The binder covers a surface of its target, an IS200/IS605 family transposase from an Anaerolineae bacterium, that takes in two helical stretches and a strand. It offers hydrophobic side chains, charged groups and exposed backbone.

Target sequence: MSYWSCFYHIVWATKYRQEIIILGMQPTIYDAITQKASQLGCKVLAMNSVPDHIHVAISIPPHIAVAKWVKDAKGLSTYAVNGNFSDLESPFKWQEGYGVVTFGEKNFPYVERYIARQQEHHQTGQIVDKLERIEELEMD

Starting binder, an 81-residue miniprotein: NPEEKLDEARLITAAIQMRNLAYDSKLALEKSGLGLSKAEIEKLVAPILEDFYKEAAKSISKKNQAKLKELQKGILARVMQ

Folding the sequences together gives this model.
């Protein structure tokens, strides 16, 4: 096994950014995401959500495509939420796309705090644009 | 093995939720208008994490209960920095 140190901050949103994630759903969402991470040899380091999007700090082995983990994590979490919360006005869905940036191990404490304090960051407008970007826009 | 993988997922989920709970609790107390000191906030957050631990522990193995208890100490310390 080769040595690797590959850390990512990944963000994705609910379909149309609908504010559908409630506190009661978080264990269901997080269990699904961490199960899929474990199945692929990934390790979730931090995770938090607000009603319309989720942030995940995760290590992903170089042989696993980031896109594959994200797709599988979205799929399992969607299935789990709709199975456990059958009284939703419309089915739970994630929006297509995600944002990803890498971070070095020494920066994990800052990434962890940013993720854990999501409510504060969005309430105060103290947002790091790079960590909130979901779609790659054309660079000017 | 599926059962062992689920147990590990639940440990990781519990640690993640505990950390988020600790930060949310600290923020709420800081914004309460009660003028609480850092020490007073820590004193109020600690039992909140203990109550969360007791509930989460029901769903994970004894090995991972011990791991979560150890993580609880680190989580409180880091959040209160």
């Amino acid at each position: 096994m080769s040595y690797w140190s590959c850390f990512y901050h990944i963000v994705w949103a609910t379909k149309y950014r609908q504010e559908i994630i409630i506190l009661g759903m978080q264990p269901t969402i997080y269990d699904a995401i961490t199960q899929k991470a474990s199945q692929l040899g990934c390790k979730v380091l931090a995770m938090n959500s607000v009603p319309d999007h989720i942030h995940v700090a995760i290590s992903i082995p170089p042989h696993i495509a980031v896109a594959k983990w994200v797709k599988d994590a979205k799929g399992l979490s969607t299935y789990a939420v709709n199975g456990n919360f059958s009284d939703l006005e419309s089915p739970f869905k994630w929006q297509e796309g995600y944002g990803v940036v890498t971070f070095g191990e020494k920066n994990f404490p800052y990434v962890e705090r940013y993720i854990a304090r999501q409510q504060e960051h969005h309430q105060t407008g103290q947002i790091v644009d790079k960590l909130e970007r979901i779609e790659e826009l054309e660079m000017d | 093995n599926p059962e062992e993988k689920l147990d590990e997922a639940r440990l990781i989920t519990a640690a993640i939720q505990m950390r988020n709970l600790a930060y949310d609790s600290k923020l709420a107390l800081e914004k309460s208008g009660l003028g609480l000191s850092k020490a007073e906030i820590e004193k109020l957050v600690a039992p909140i994490l203990e109550d969360f631990y007791k509930e989460a522990a029901k769903s994970i193995s004894k090995k991972n209960q011990a791991k979560l208890k150890e993580l609880q100490k680190g989580i409180l310390a880091r959040v209160m920095q």

The binder's first helix makes most of the contacts, joined by Arg78 from its third. All structures here are modeled, so every effect on binding is a prediction, not a measurement. Each design applies its swaps to the incumbent, the best binder up to that point.

## Design 1

With histidine in place of Arg19 and phenylalanine in place of Asn20, the design is predicted to bind far worse than the starting binder. Arg19 forms a salt bridge with target Glu112, and Asn20 hydrogen-bonds to target Asn48 and the Met47 backbone. The variant cannot be placed reliably, perhaps because phenylalanine cannot supply those bonds and histidine is mostly uncharged.

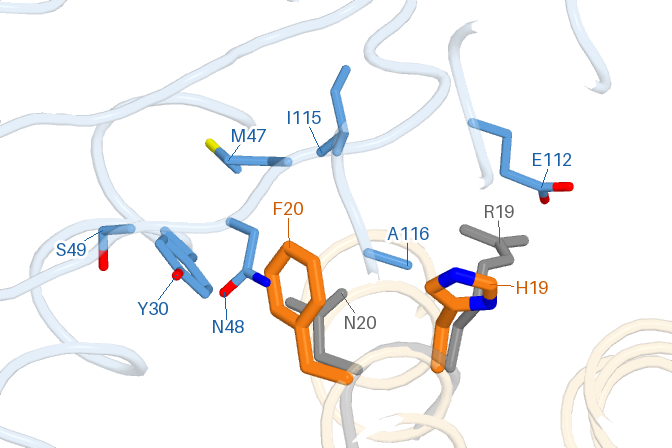
His19 and Phe20 are overlaid on the incumbent's pose, with old side chains gray, new ones orange, and target residues including Met47, Asn48 and Glu112 blue. In every panel, a dashed line is a polar contact in that particular model; the text counts only contacts that most of the models share.

## Design 2

Glutamine in place of both Tyr23 and Arg78 gives a design predicted to bind worse. Tyr23 lies against target Ala116 and Arg117, and Arg78 pairs with target Glu112. Neither glutamine keeps a lasting contact, and the binder shifts, so either loss could be responsible.

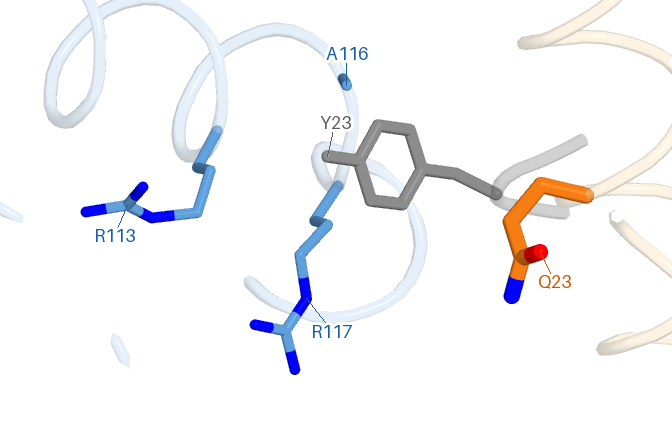
Glutamine in place of Tyr23, with target Arg113, Ala116 and Arg117.

## Design 3

This design has tyrosine in place of Ile16 and leucine in place of Arg78, and is predicted to bind worse. Ile16 rests on target Val44 and Met47, whereas tyrosine meets Leu45, Ala46 and Glu112 and adds hydrogen bonds. Leu78 loses the salt bridge to target Glu112, and the binder moves. The new bonds apparently do not make up for these changes.

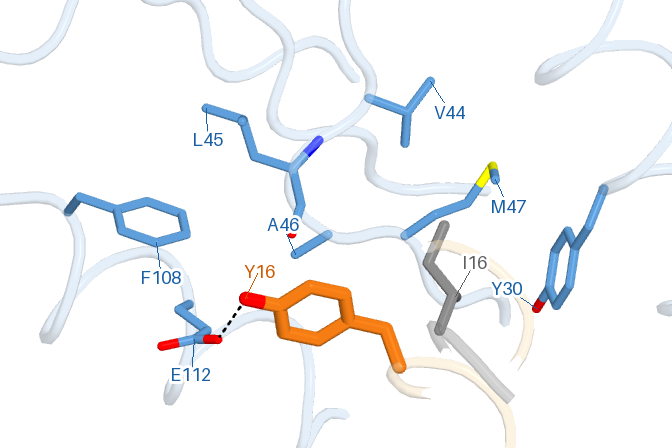
Tyrosine in place of Ile16, with target Val44 through Met47 and Glu112.

## Design 4

Carrying lysine in place of Arg19 and glutamine in place of Asp24, the design is predicted to bind far better and becomes the incumbent. Lys19 keeps the salt bridge to target Glu112 and adds a hydrogen bond to the Leu45 backbone. Asp24 only grazes target Gln119, while the longer Gln24, whose amide can donate a hydrogen bond, reaches the Ala116 backbone. Binder Arg10 also gains a salt bridge to target Asp31. Both swaps plausibly help by anchoring the helix to the target's main chain.

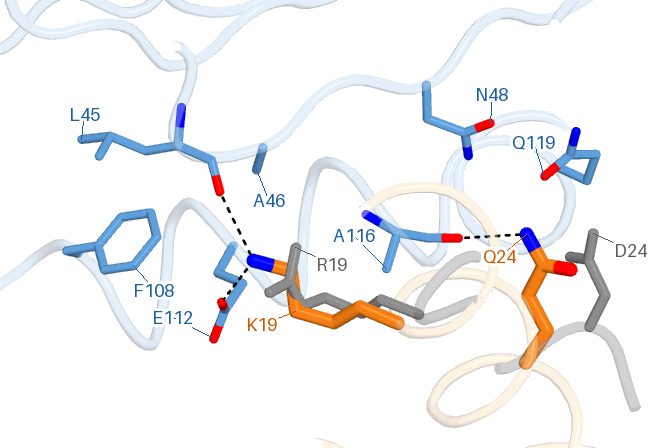
Lysine in place of Arg19 and glutamine in place of Asp24, with target Leu45, Glu112 and Ala116.

## Design 5

Leucine in place of Ile16 and lysine in place of Arg78 leave the design predicted to bind far worse than the new incumbent. Leu16 still touches target Val44 and Met47 and adds Ala46, while Lys78 retains the salt bridge to target Glu112 but no longer packs against it. The contacts do not explain so large a drop.

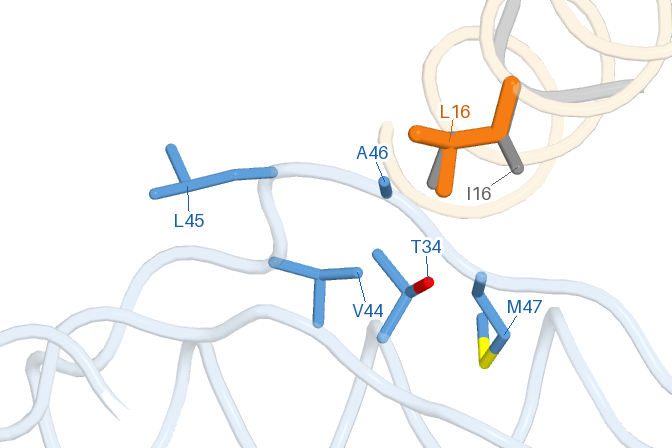
Leucine in place of Ile16, with target Val44, Ala46 and Met47.

## Design 6

With asparagine in place of Ala9 and lysine in place of Arg10, predicted binding is worse. Ala9 fits against target Thr34 and Gln35, but asparagine touches only Gln35. Lys10 preserves the salt bridge to target Asp31. A poorer fit at binder position 9 is one possible cause, although the swaps are not tested separately.

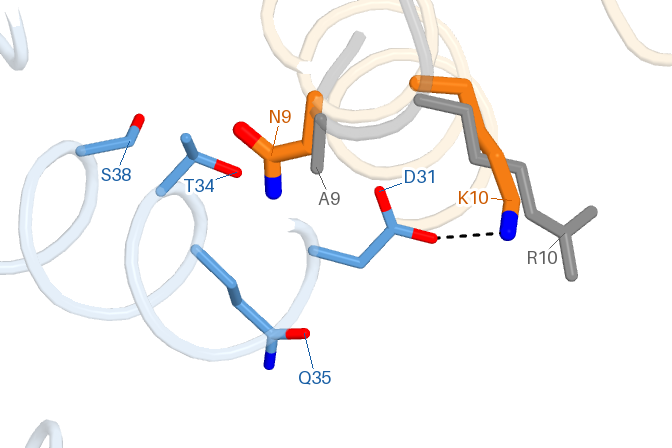
Asparagine in place of Ala9 and lysine in place of Arg10, with target Asp31, Thr34 and Gln35.

## Design 7

A design with phenylalanine in place of Lys19 and methionine in place of Asn20 is predicted to bind far worse. No dependable pose emerges. The incumbent's residues bond to target Glu112 and to the backbone of Leu45 and Met47, and hydrophobic replacements would probably cover these polar groups without satisfying them.

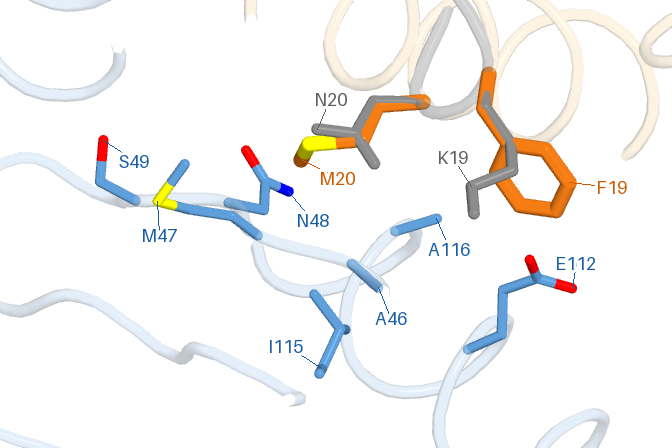
The swaps to Phe19 and Met20, overlaid on the incumbent's pose beside target Met47, Asn48 and Glu112.

## Design 8

Given leucine in place of Ile16 and methionine in place of Asn20, the binder is predicted to bind far worse. Leu16 keeps target Val44 but trades Met47 for Leu45. Met20 lies against target Ile115 and Ala116, without asparagine's bond to the Met47 backbone. Both positions thus let go of Met47, which may loosen the hold on the strand.

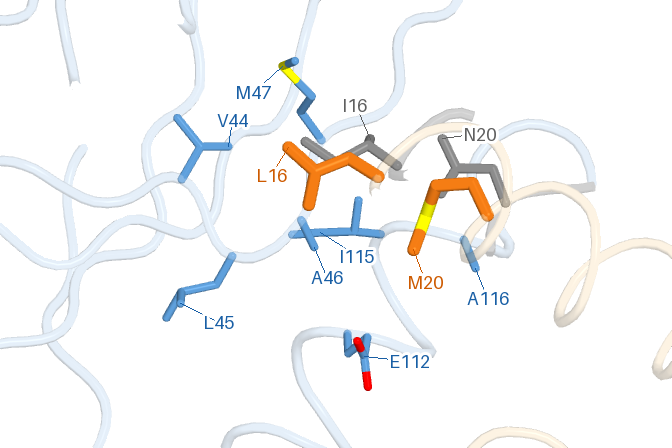
Leucine in place of Ile16 and methionine in place of Asn20, with target Val44, Met47 and Ile115.

## Design 9

Serine in place of Arg10 and asparagine in place of Gln17 make predicted binding far worse. Ser10 loses the salt bridge to target Asp31, and Asn17 only brushes target Tyr30, on which glutamine rests. Both replacements may simply be too short for their partners.

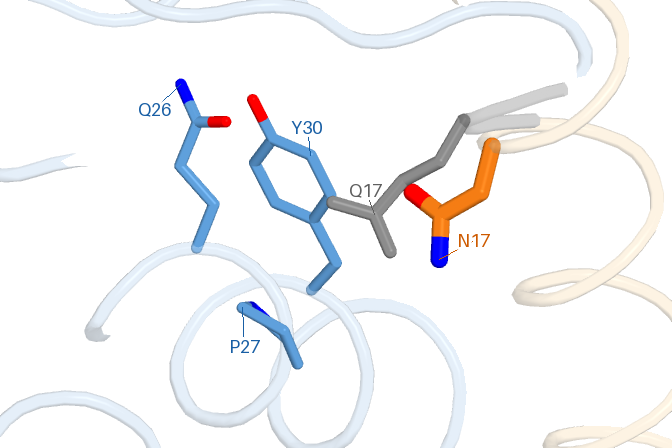
Asparagine in place of Gln17, with target Gln26, Pro27 and Tyr30.

## Design 10

With glycine in place of Ala9 and methionine in place of Thr13, the design is predicted to bind far worse. Its position on the target is uncertain. In the incumbent, Ala9 meets target Thr34 and Gln35, while Thr13 touches target Tyr30 and hydrogen-bonds to Asp31. Glycine may weaken the helix, and methionine lacks threonine's hydroxyl.

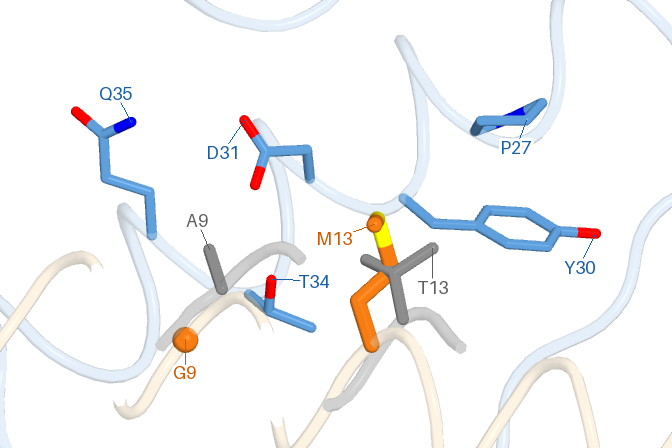
Glycine in place of Ala9 and methionine in place of Thr13, with target Tyr30, Asp31 and Thr34.

## Design 11

This design puts asparagine in place of Ile12 and isoleucine in place of Lys19, and is predicted to bind far worse. Asn12 stays on target Thr34 and adds a bond to the Val44 backbone. Ile19 still touches target Glu112, but lacks lysine's salt bridge and its bond to the Leu45 backbone. Those losses are a plausible cause, though binder Arg10 also parts from target Asp31.

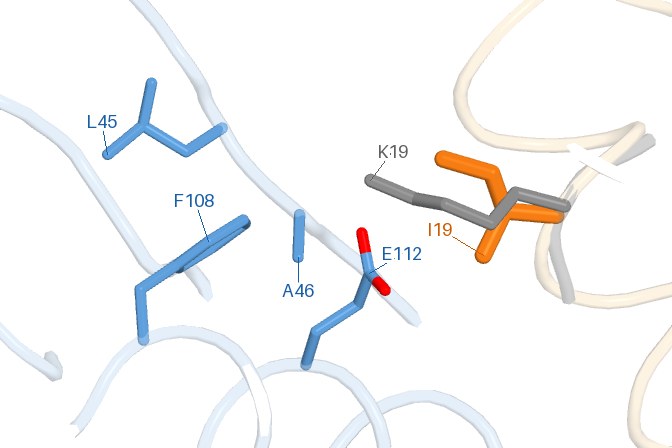
Isoleucine in place of Lys19, with target Leu45, Phe108 and Glu112.

## Design 12

Aspartate in place of Gln24 and glutamate in place of Ala39 yield a design predicted to bind worse. Returning to aspartate removes the hydrogen bond to the backbone of target Ala116. Position 39, in the binder's second helix, has no persistent target contact either way, which suggests that Gln24 contributes to the gain in design 4.

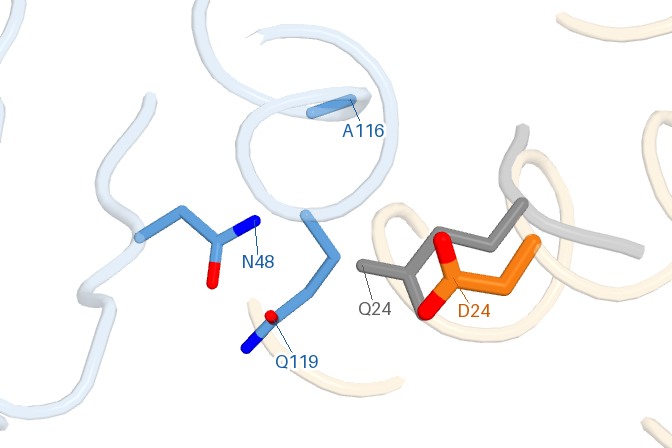
Aspartate in place of Gln24, with target Asn48, Ala116 and Gln119.

## Design 13

With glutamate in place of both Leu6 and Ile16, the design is predicted to bind far worse. It finds no reliable placement. Leu6 only skims the target, whereas Ile16 sits on target Val44 and Met47, so a charge on that hydrophobic patch seems the likelier problem.

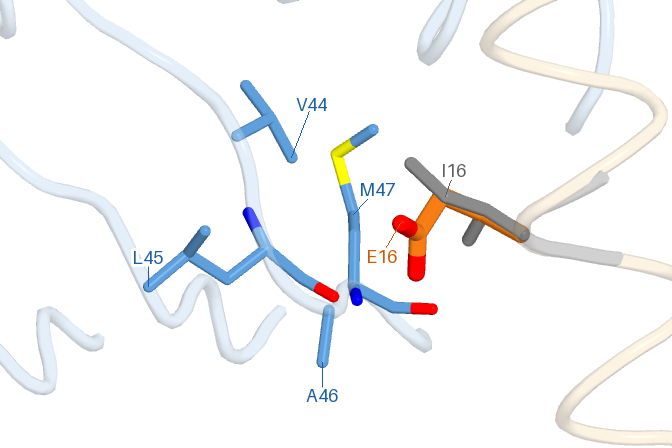
Glutamate in place of Ile16, overlaid on the incumbent's pose beside target Val44 through Met47.

## Design 14

Glutamine in place of Lys5 and alanine in place of Leu27 produce a design predicted to bind better, which takes over as the incumbent. Lys5 has no stable partner, but Gln5 hydrogen-bonds to target Gln39. Ala27 keeps leucine's contact with target Arg117 and gives up Glu120. The new bond may help, though the smaller side chain could too. The gain comes despite binder Lys31 now lying near the like-charged target Arg117.

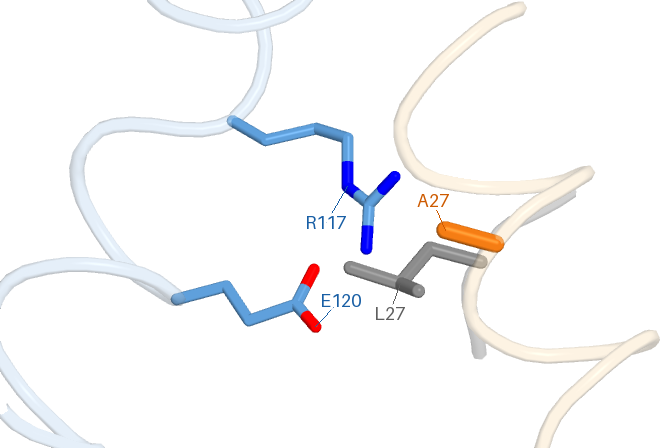
Alanine in place of Leu27, with target Arg117 and Glu120.

## Design 15

With glutamate in place of Ile12 and valine in place of Ala15, the design is predicted to bind about as well, and the incumbent stays. Glu12 keeps the contact with target Thr34 and adds a salt bridge to Lys43, while position 15 still has no regular partner. Any benefit may be offset by binder Gln5 and Ala9 losing target Gln39 and Thr34, respectively.

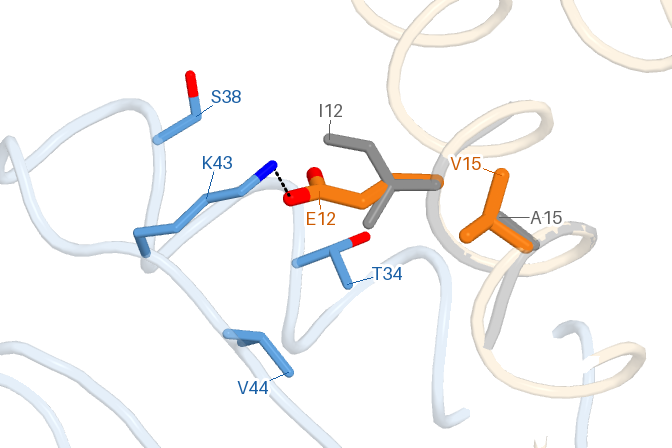
Glutamate in place of Ile12 and valine in place of Ala15, with target Thr34 and Lys43.

## Design 16

Bearing tyrosine in place of Arg10 and lysine in place of Ala27, the design is predicted to bind far worse. Its pose is too uncertain to interpret. Tyrosine cannot reproduce the salt bridge to target Asp31, and lysine would bring a positive charge beside target Arg117, so either swap could hurt.

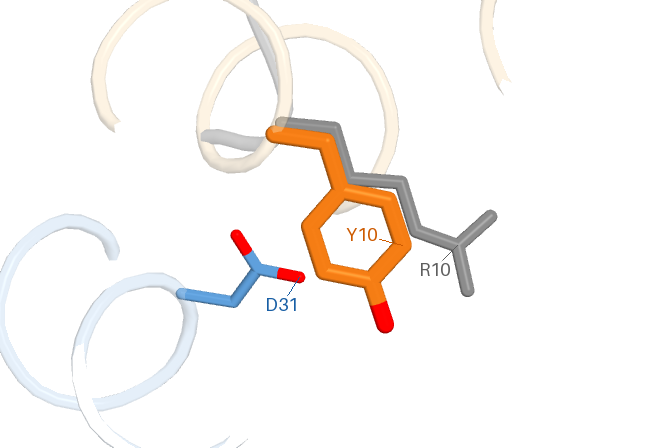
Tyrosine in place of Arg10, overlaid on the incumbent's pose beside target Asp31.

## Design 17

Tyrosine in place of Lys19 and leucine in place of Asn20 give far worse predicted binding. The modeled complex is unreliable. Tyrosine lacks the charge that pairs with target Glu112, and leucine's side chain cannot bond to the target's Met47 backbone, so lost polar anchoring is a likely reason.

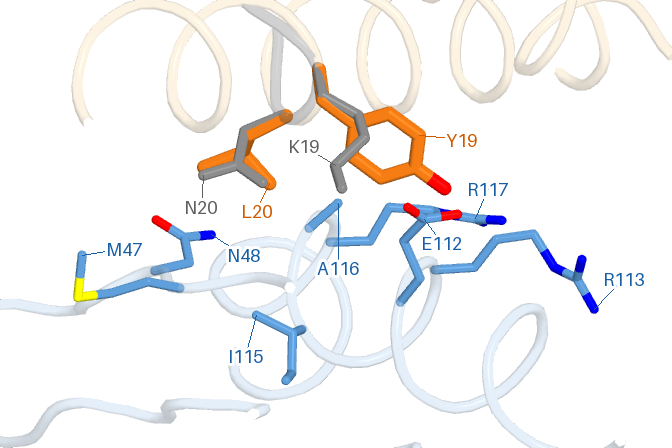
The swaps to Tyr19 and Leu20, overlaid on the incumbent's pose beside target Met47, Asn48 and Glu112.

## Design 18

With valine in place of Ile16 and glutamine in place of Lys31, predicted binding is essentially unchanged, and neither swap is kept. Val16 holds target Met47 but loses Val44. Gln31 avoids the like-charge approach to target Arg117, while exchanging a salt bridge to Glu120 for a hydrogen bond. These effects may be small or may cancel.

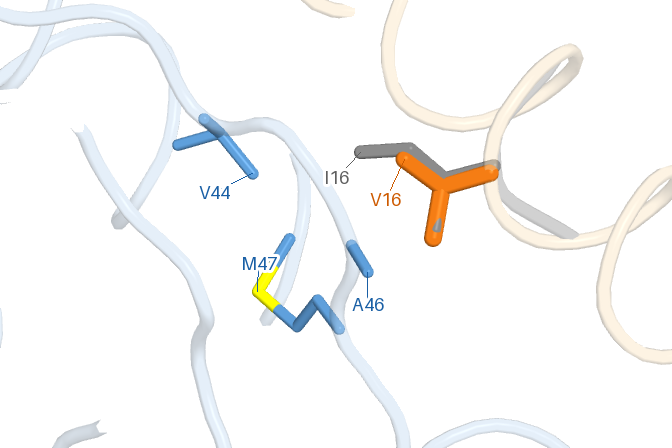
Valine in place of Ile16, with target Val44, Ala46 and Met47.

## What the target wants

Design 14 is the best overall and is predicted to bind far better than the start. It carries glutamine in place of Lys5, lysine in place of Arg19, glutamine in place of Asp24 and alanine in place of Leu27.

Final sequence: NPEEQLDEARLITAAIQMKNLAYQSKAALEKSGLGLSKAEIEKLVAPILEDFYKEAAKSISKKNQAKLKELQKGILARVMQ

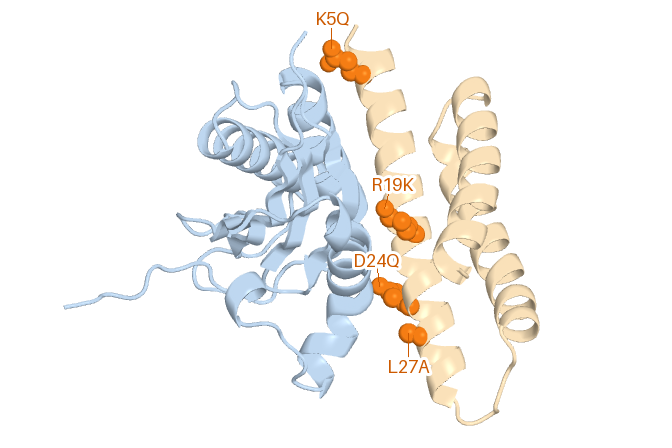
The whole final complex, with the target pale blue, the binder pale orange and side chains that differ from the start as orange spheres.

Because the swaps come in pairs, preferences at single positions are inferences. The predictions favor a helix whose polar side chains reach the target's backbone: Lys19 to Leu45, Asn20 to Met47 and Gln24 to Ala116. Beside them, binder position 16 seems to need a beta-branched hydrophobic residue, isoleucine or valine, against target Met47.

They also favor positive charges facing the target's acids, with Arg10 at Asp31 and both Lys19 and Arg78 at Glu112. Binder Ala9, Thr13 and Gln17 fit the target helix around Tyr30 and Thr34, while binder Tyr23 covers the one around Ala116. Toward the ends of the binder's helix, Gln5 and Ala27 are favored together, and positions 12, 15 and 31 allow some variation.

The predictions argue against hydrophobic or aromatic residues at binder positions 19 and 20, against leucine, tyrosine or glutamate at 16, and against shortening the side chains that reach the target from 10, 17, 24 and 78.